Design review of a minibinder against a Flavobacterium PsbP C-terminal domain-containing protein

The site on this Flavobacterium PsbP C-terminal domain-containing protein posed a problem of mixed chemistry. Its strands presented tyrosines and leucines, bordered by charged residues and a polar loop, so a binder had to cover nonpolar surface while accommodating hydroxyls, amides and charges.

Target sequence: MKIKTYLTALLILVSFNFYAQSKMLTGPKHLIRLEIPKNWVQAENDQIPFLIRPDEKNSSDDTYMYVYGLDYQSPPDLNLWIEGNSSELKNDIPEIKIGELNYSFENLKKDNFLTGRYKVVSYIYPNFKEEALLVIESKTTIITAVLAAKDHAEFNKYLNSFKELVNSIKINAAKVTFE

Starting 72-residue minibinder: MEEIELTPEEAEILKRIARRQRGYLRARDGDDDPDGVLPFEFLIDEDGNTQYTVFYYTDDPDDDEVRLFRVR

Structure prediction before any mutation:
């Protein structure tokens, strides 16, 4: 009886640990579920819906990931959204280097809300900061996930964590109204 | 309307979000920007209390400062 009780308690403890890592973000027209990657923690902040950084003593303050959605009244277009963003960046930072990362994510395929279109854009700034920006198109919402890193070395170090975060993402339509 | 005090990290990220929003809306709608104030909004979930926040991004071409305001 005591051994069976300990095994049951251990299973419950393991189950609770898995659920504690899951997060939910919402806006007026979207719901995003995701999981914090292994060895990452939420950064303390009041204004960013989801902001995490490495759980490491020596990681840079310039290295973090964040996720958000932006709702629109008219259906957004992935390519126009990225073109507009790239144009704005080139105007502000003419020396920025913009590229594309060809990743596939099975969880982002077309469904009742997602269009199945998404793209990962990369940025290298003049100060050598490096970013990956995933842009996901849905019927009403652009969802983004960003890895920002101090430099190329940290970007490469955490790129697998970025993929782990993105692979955990589940997106649904939502209807949230405030008075 | 209330101006929000931001940590440096919050300010950096919100400015990037606002600039992405501005870039898209300019590309979609042409060069006719509103008076430098482009709303974006999202809910902030904290311990079962969801807070609805709308931010305004205002950028004077002669002033590099970006300011953010909570409306709701």
């Amino acid at each position: 009886m005591k051994i069976k009780t300990y095994l049951t308690a251990l299973l419950i403890l393991v189950s609770f640990n898995f659920y504690a890592q899951s997060k939910m973000l919402t806006g007026p027209k979207h719901l995003i579920r995701l999981e914090i990657p292994k060895n990452w923690v939420q950064a303390e902040n009041d204004q960013i819906p989801f902001l995490i950084r490495p759980d490491e003593k020596n990681s840079s303050d310039d290295t973090y990931m964040y996720v958000y959605g932006l709702d629109y009244q008219s259906p957004p277009d992935l390519n126009l959204w990225i073109e507009g963003n790239s144009s704005e960046l080139k105007n502000d930072i003419p020396e920025i280097k913009i590229g594309e990362l060809n990743y596939s994510f099975e969880n982002l395929k077309k469904d009742n809300f997602l269009t199945g279109r998404y793209k990962v854009v990369s940025y290298i700034y003049p100060n050598f900061k490096e970013e990956a920006l995933l842009v996901i198109e849905s019927k009403t919402t652009i969802i983004t996930a960003v890895l920002a890193a101090k430099d190329h070395a940290e970007f490469n170090k955490y790129l697998n964590s970025f993929k782990e975060l993105v692979n955990s993402i589940k997106i649904n339509a939502a209807k949230v109204t405030f008075e | 309307m209330e101006e929000i005090e931001l940590t440096p990290e919050e300010a950096e990220i919100l400015k990037r979000i606002a600039r992405r929003q501005r870039g898209y809306l300019r590309a979609r709608d042409g060069d006719d920007d509103p008076d430098g104030v482009l709303p974006f909004e999202f809910l902030i979930d904290e311990d079962g209390n969801t807070q609805y926040t709308v931010f305004y991004y205002t950028d004077d071409p002669d002033d590099d400062e970006v300011r953010l305001f909570r409306v709701r």

Every structure and effect here was computed and carries no experimental confirmation. Each trial modified the parent, meaning the best design up to that point.

Trial 1. When the binder carried E10D and R16L, its predicted affinity fell sharply. E10 had hydrogen-bonded to the backbone of target D46 and Q47, whereas the shorter aspartate paired with target R53. Leucine could not replace R16's hydrogen bond to target Y125 or its salt bridge to E131, and the binder shifted. Either substitution could have caused the loss, and neither was kept.

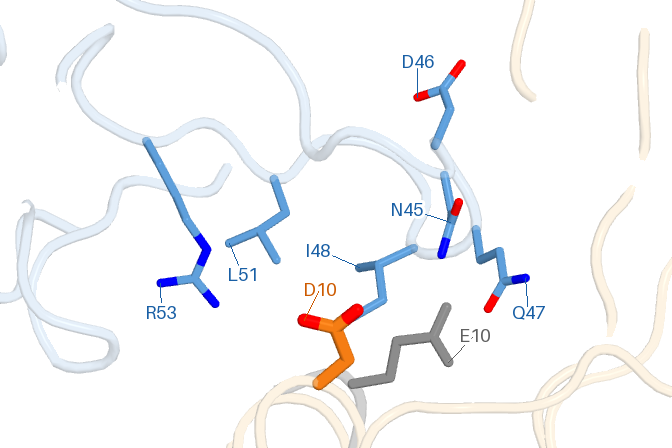
E10D near target N45, D46, Q47 and R53, with the old side chain gray, the new one orange and target residues blue. Throughout, dashed lines are the polar contacts of just the one model drawn; the text goes by what most predictions agree on, which may be fewer bonds.

Trial 2. For A27D with L43V, the binding prediction weakened relative to the parent, which was retained. Aspartate gave up alanine's contact with target L80, a nonpolar neighbor that may suit a charge poorly. L43 had rested against target T26 and F178 and formed a backbone hydrogen bond with T26, while valine found no lasting partner. The binder moved, and the two effects could not be separated.

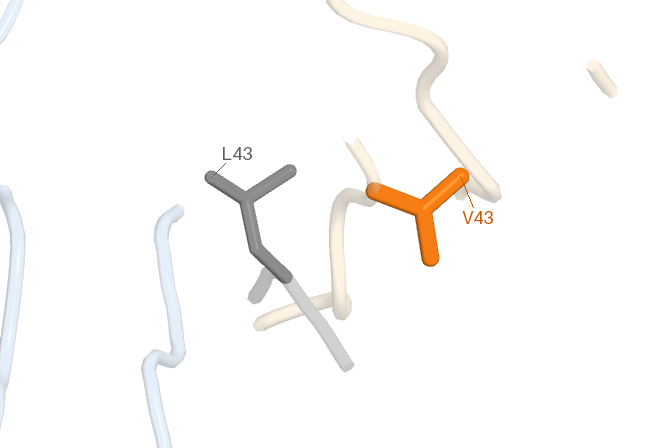
L43V, with the old binder superimposed on the new pose.

Trial 3. Introducing R20F and E41D gave looser predicted binding, and both were dropped. Phenylalanine preserved R20's packing against target W81, N85 and L133 but could not supply its hydrogen bonds to Y66 and Y68. Binder position 41 only grazed the target before and after, making the missing arginine the likelier cause.

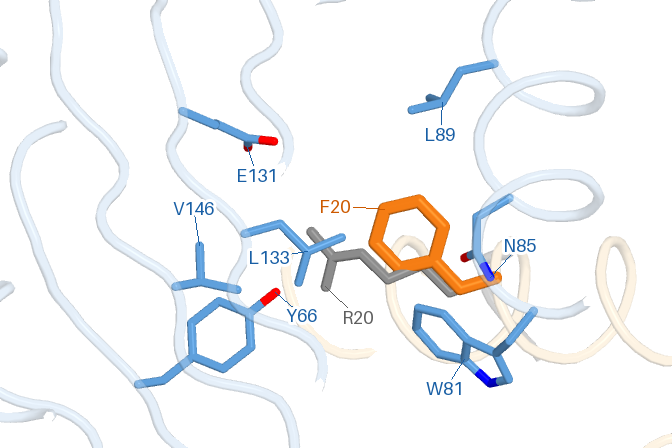
R20F among target Y66, W81, N85 and L133.

Trial 4. With A27K and R28V, modelled binding went down, so the parent stood. Lysine added a salt bridge to target E83, and both positions still touched target L80. However, the binder shifted, breaking the hydrogen bonds from R16 to target Y125 and from R20 to target Y68. The new contacts apparently did not repay that disturbance.

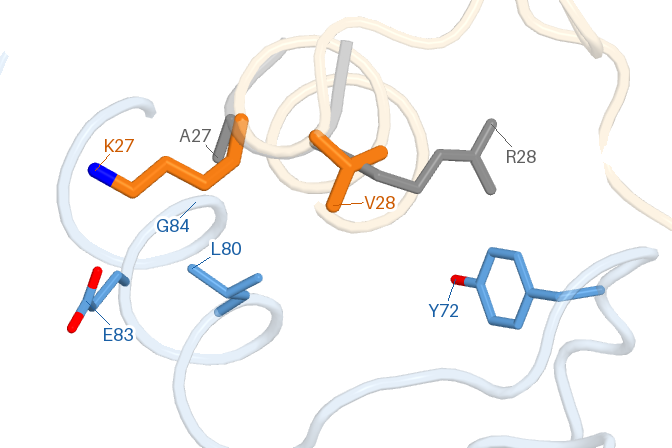
A27K and R28V beside target Y72, L80, E83 and G84.

Trial 5. Bearing R20Y and R70N, the binder was predicted to bind far less strongly and was set aside. R20 had bonded to two target tyrosines, whereas R70 had only brushed target Q47. A rigid phenol might fit poorly where flexible arginine had reached, but the variant could not be placed reliably, leaving no new contacts to explain the loss.

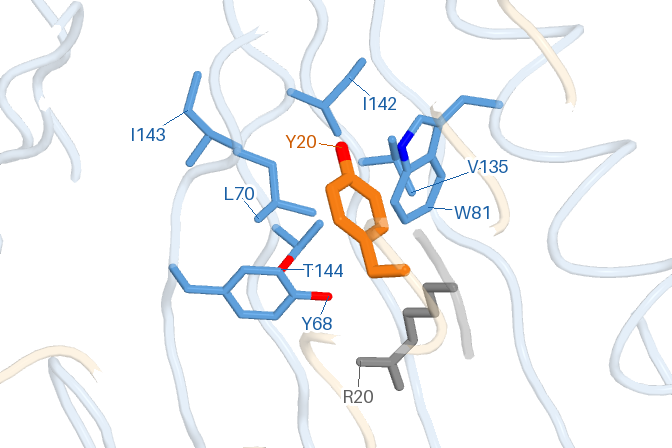
R20Y overlaid on the parent's pose, near target Y68, L70, W81 and T144.

Trial 6. The computed binding call for L43A with Q51Y was a gain, and this variant became the parent. Position 43 exchanged its contacts with target T26 and F178 for packing against P49, while position 51 made no consistent contact in either form. The smaller alanine may have let its strand settle differently, although neither substitution was tested alone. The gain came despite losing R20's hydrogen bond to target Y68.

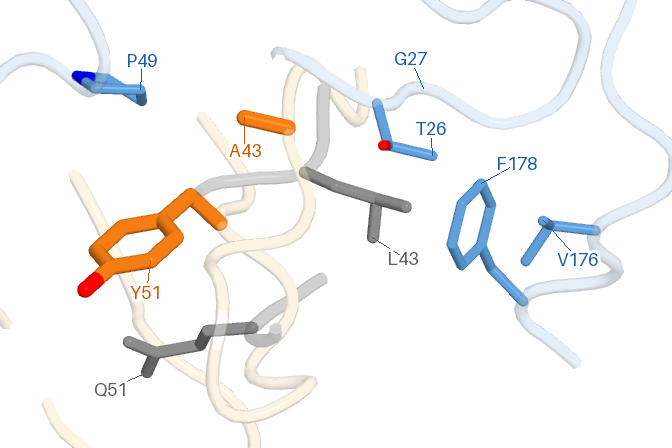
L43A and Q51Y, shown with target T26, P49 and F178.

Trial 7. When the binder carried I44L, its expected affinity held about steady, and isoleucine stayed. Leucine lost contact with target V176 but kept the packing and backbone hydrogen bond with T26. That bond needs no particular side chain, which may explain the tolerance.

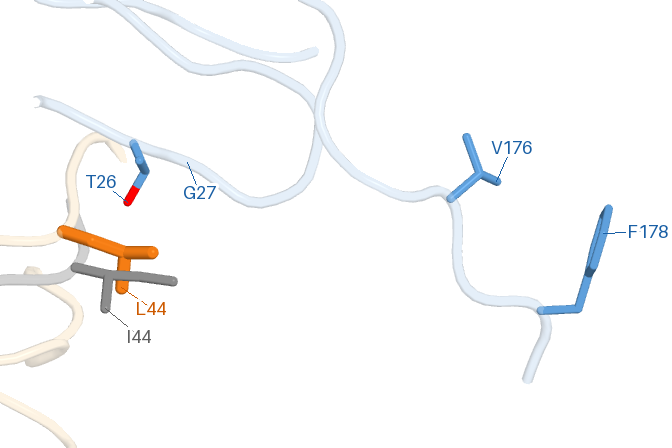
I44L beside target T26, G27, V176 and F178.

Trial 8. For I4W with E41D, the binding prediction was essentially unchanged, and neither was adopted. Tryptophan lay against target Q47, as isoleucine had, so its bulk found no new partner. Position 41 left target P28 to hydrogen-bond with Y68, while neighboring binder residues F40 and F42 lost contact with target L70 and P49, respectively. These changes may have offset one another.

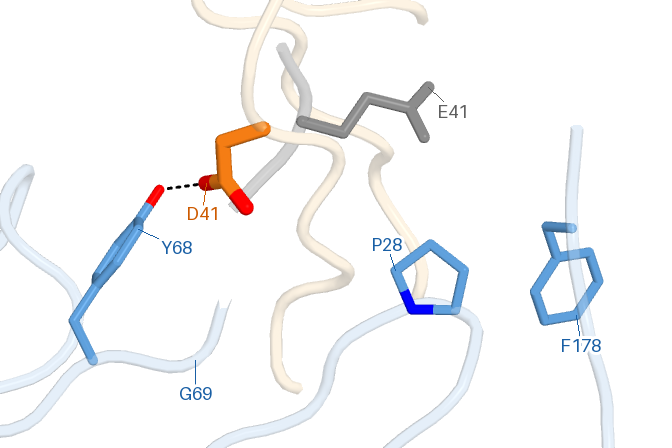
E41D near target P28, Y68 and G69.

Trial 9. Introducing E10A left predicted binding roughly level, and the parent remained. In this parent E10 simply packed against target I48, and alanine touched both Q47 and I48. The carboxylate therefore seemed dispensable. This pointed toward R16L as the problem in trial 1, although aspartate could have done harm of its own.

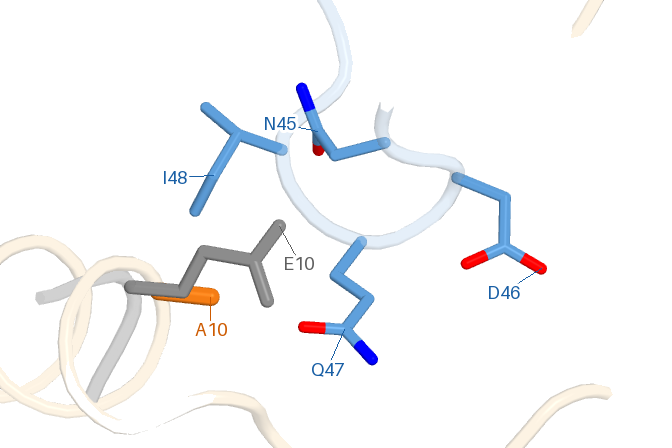
E10A beside target N45, D46, Q47 and I48.

Trial 10. With L25V and F42M, modelled binding stayed about the same, and the pair was not carried forward. Neither residue at position 25 engaged the target consistently. Methionine kept F42's contact with target P49 but not with Y68, suggesting that a flexible nonpolar chain could stand in for the ring.

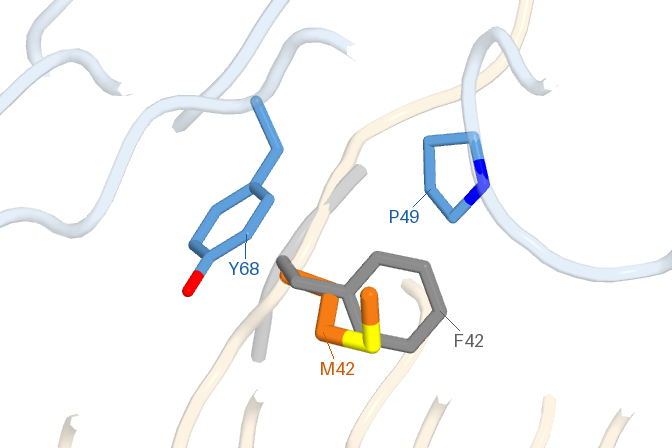
F42M with target P49 and Y68.

Trial 11. Bearing G23Q and L68H, the binder was expected to bind much less strongly, and both substitutions were discarded. G23 had lain close to target G84, N85 and E88, and binder L68 had rested against target Q47. Glutamine may have crowded the facing helices, but without a dependable structure the cause remained open.

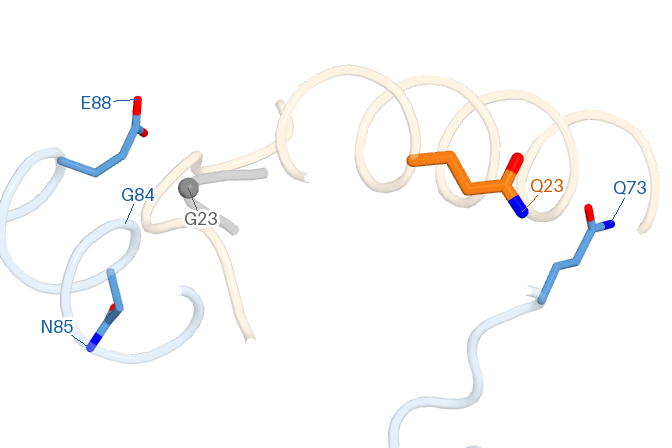
G23Q overlaid on the parent's pose, near target G84, N85 and E88.

Trial 12. The computed binding call for A43W was a gain, and it entered the parent. Like alanine, tryptophan packed against target P49, and its broad ring plausibly covered the proline better. Elsewhere, binder L6 regained contact with target Q47, and R20 recovered its hydrogen bond to target Y68. The improvement belonged to this single substitution, though part of it may have been indirect.

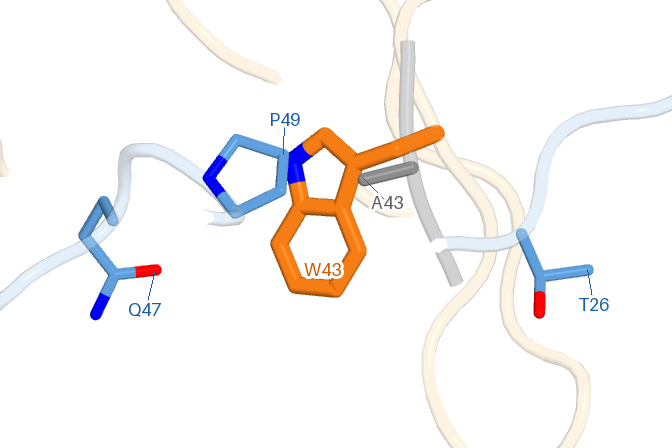
A43W near target T26, Q47 and P49.

Trial 13. When the binder carried E9L and E41P, its predicted affinity rose, and both were kept. Position 9 traded a salt bridge with target R53 for packing against L51 and Y64. Burying nonpolar surface can be worth more than an exposed ion pair. Proline maintained the contact with target P28 and may have stiffened the backbone, while binder I17 gained contact with target L70. Either substitution could have supplied the benefit.

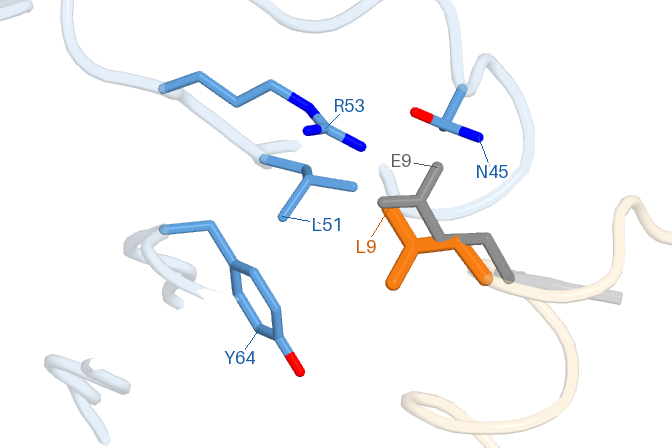
E9L among target N45, L51, R53 and Y64.

Trial 14. For I17Y with A27L, the binding prediction weakened greatly, and the parent was retained. Tyrosine kept isoleucine's contacts with target Y66, Y68 and L70 and added a hydrogen bond to T144. Leucine reached beyond target L80 to E83 and G84. Yet R20 lost its bond to target Y68, and E10 came near the like charge of target D46. Extra bulk at either position may have strained the fit.

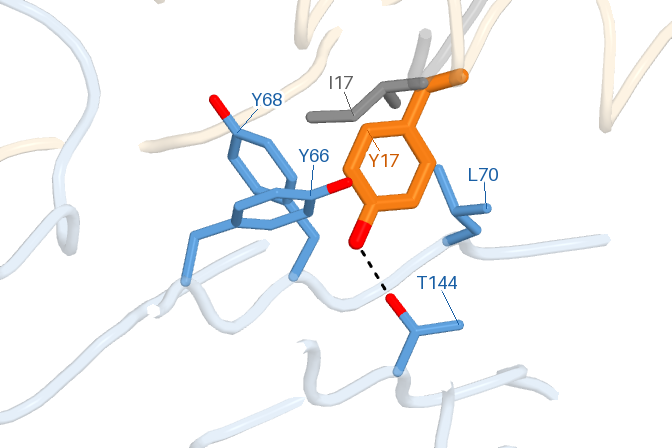
I17Y among target Y66, Y68, L70 and T144.

Trial 15. Introducing I4T and G48N gave about the same predicted binding, so neither was adopted. Threonine still touched target Q47, while position 48 lost only a glancing contact with target F178. Neither position appeared to contribute much.

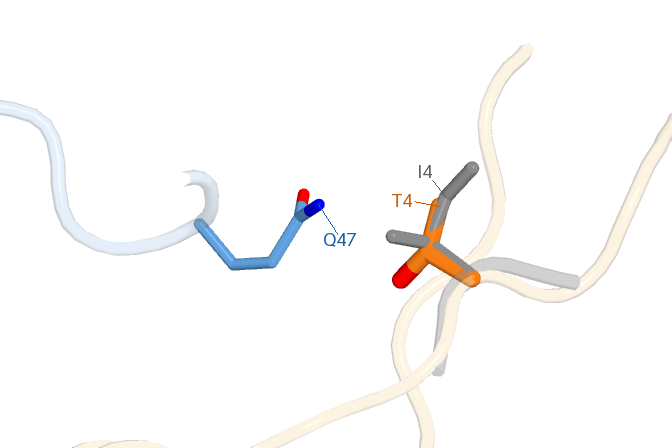
I4T beside target Q47.

The best design came from trial 13. It carried E9L, E41P, L43W and Q51Y relative to the start and was predicted to bind far better.

Final sequence: MEEIELTPLEAEILKRIARRQRGYLRARDGDDDPDGVLPFPFWIDEDGNTYYTVFYYTDDPDDDEVRLFRVR

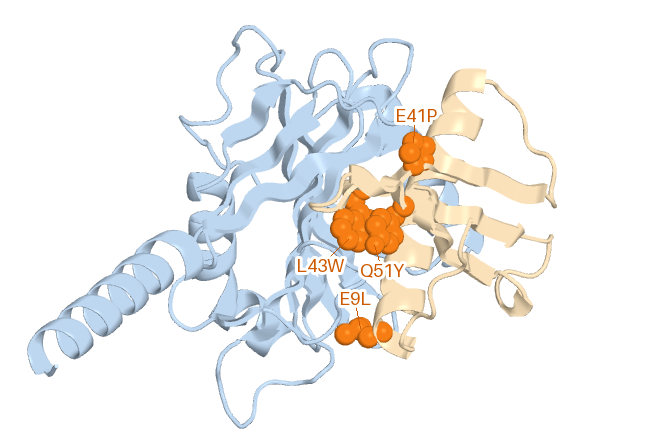
The final complex, with the target pale blue, the binder pale orange and side chains that differ from the start as orange spheres.

Overall, the predictions favored a binder helix that laid aliphatic L9, I13 and I17 across target L51, Y64, Y66, Y68 and L70, with aromatic Y24 against target Y72, L80 and W81. They favored keeping arginine at binder positions 16 and 20, where it bonded to target E131 and tyrosine hydroxyls. Along the binder strand, they favored a nonpolar residue at 42 and tryptophan at 43 against target P49, with P41 on target P28 and the backbone of 44 bonded to target T26. Binder positions 4 and 48 tolerated change, and 10 accepted alanine. The changes to avoid, each seen only alongside a second substitution, were leucine at 16, aromatic rings at 17 or 20, and larger residues in place of G23 or A27.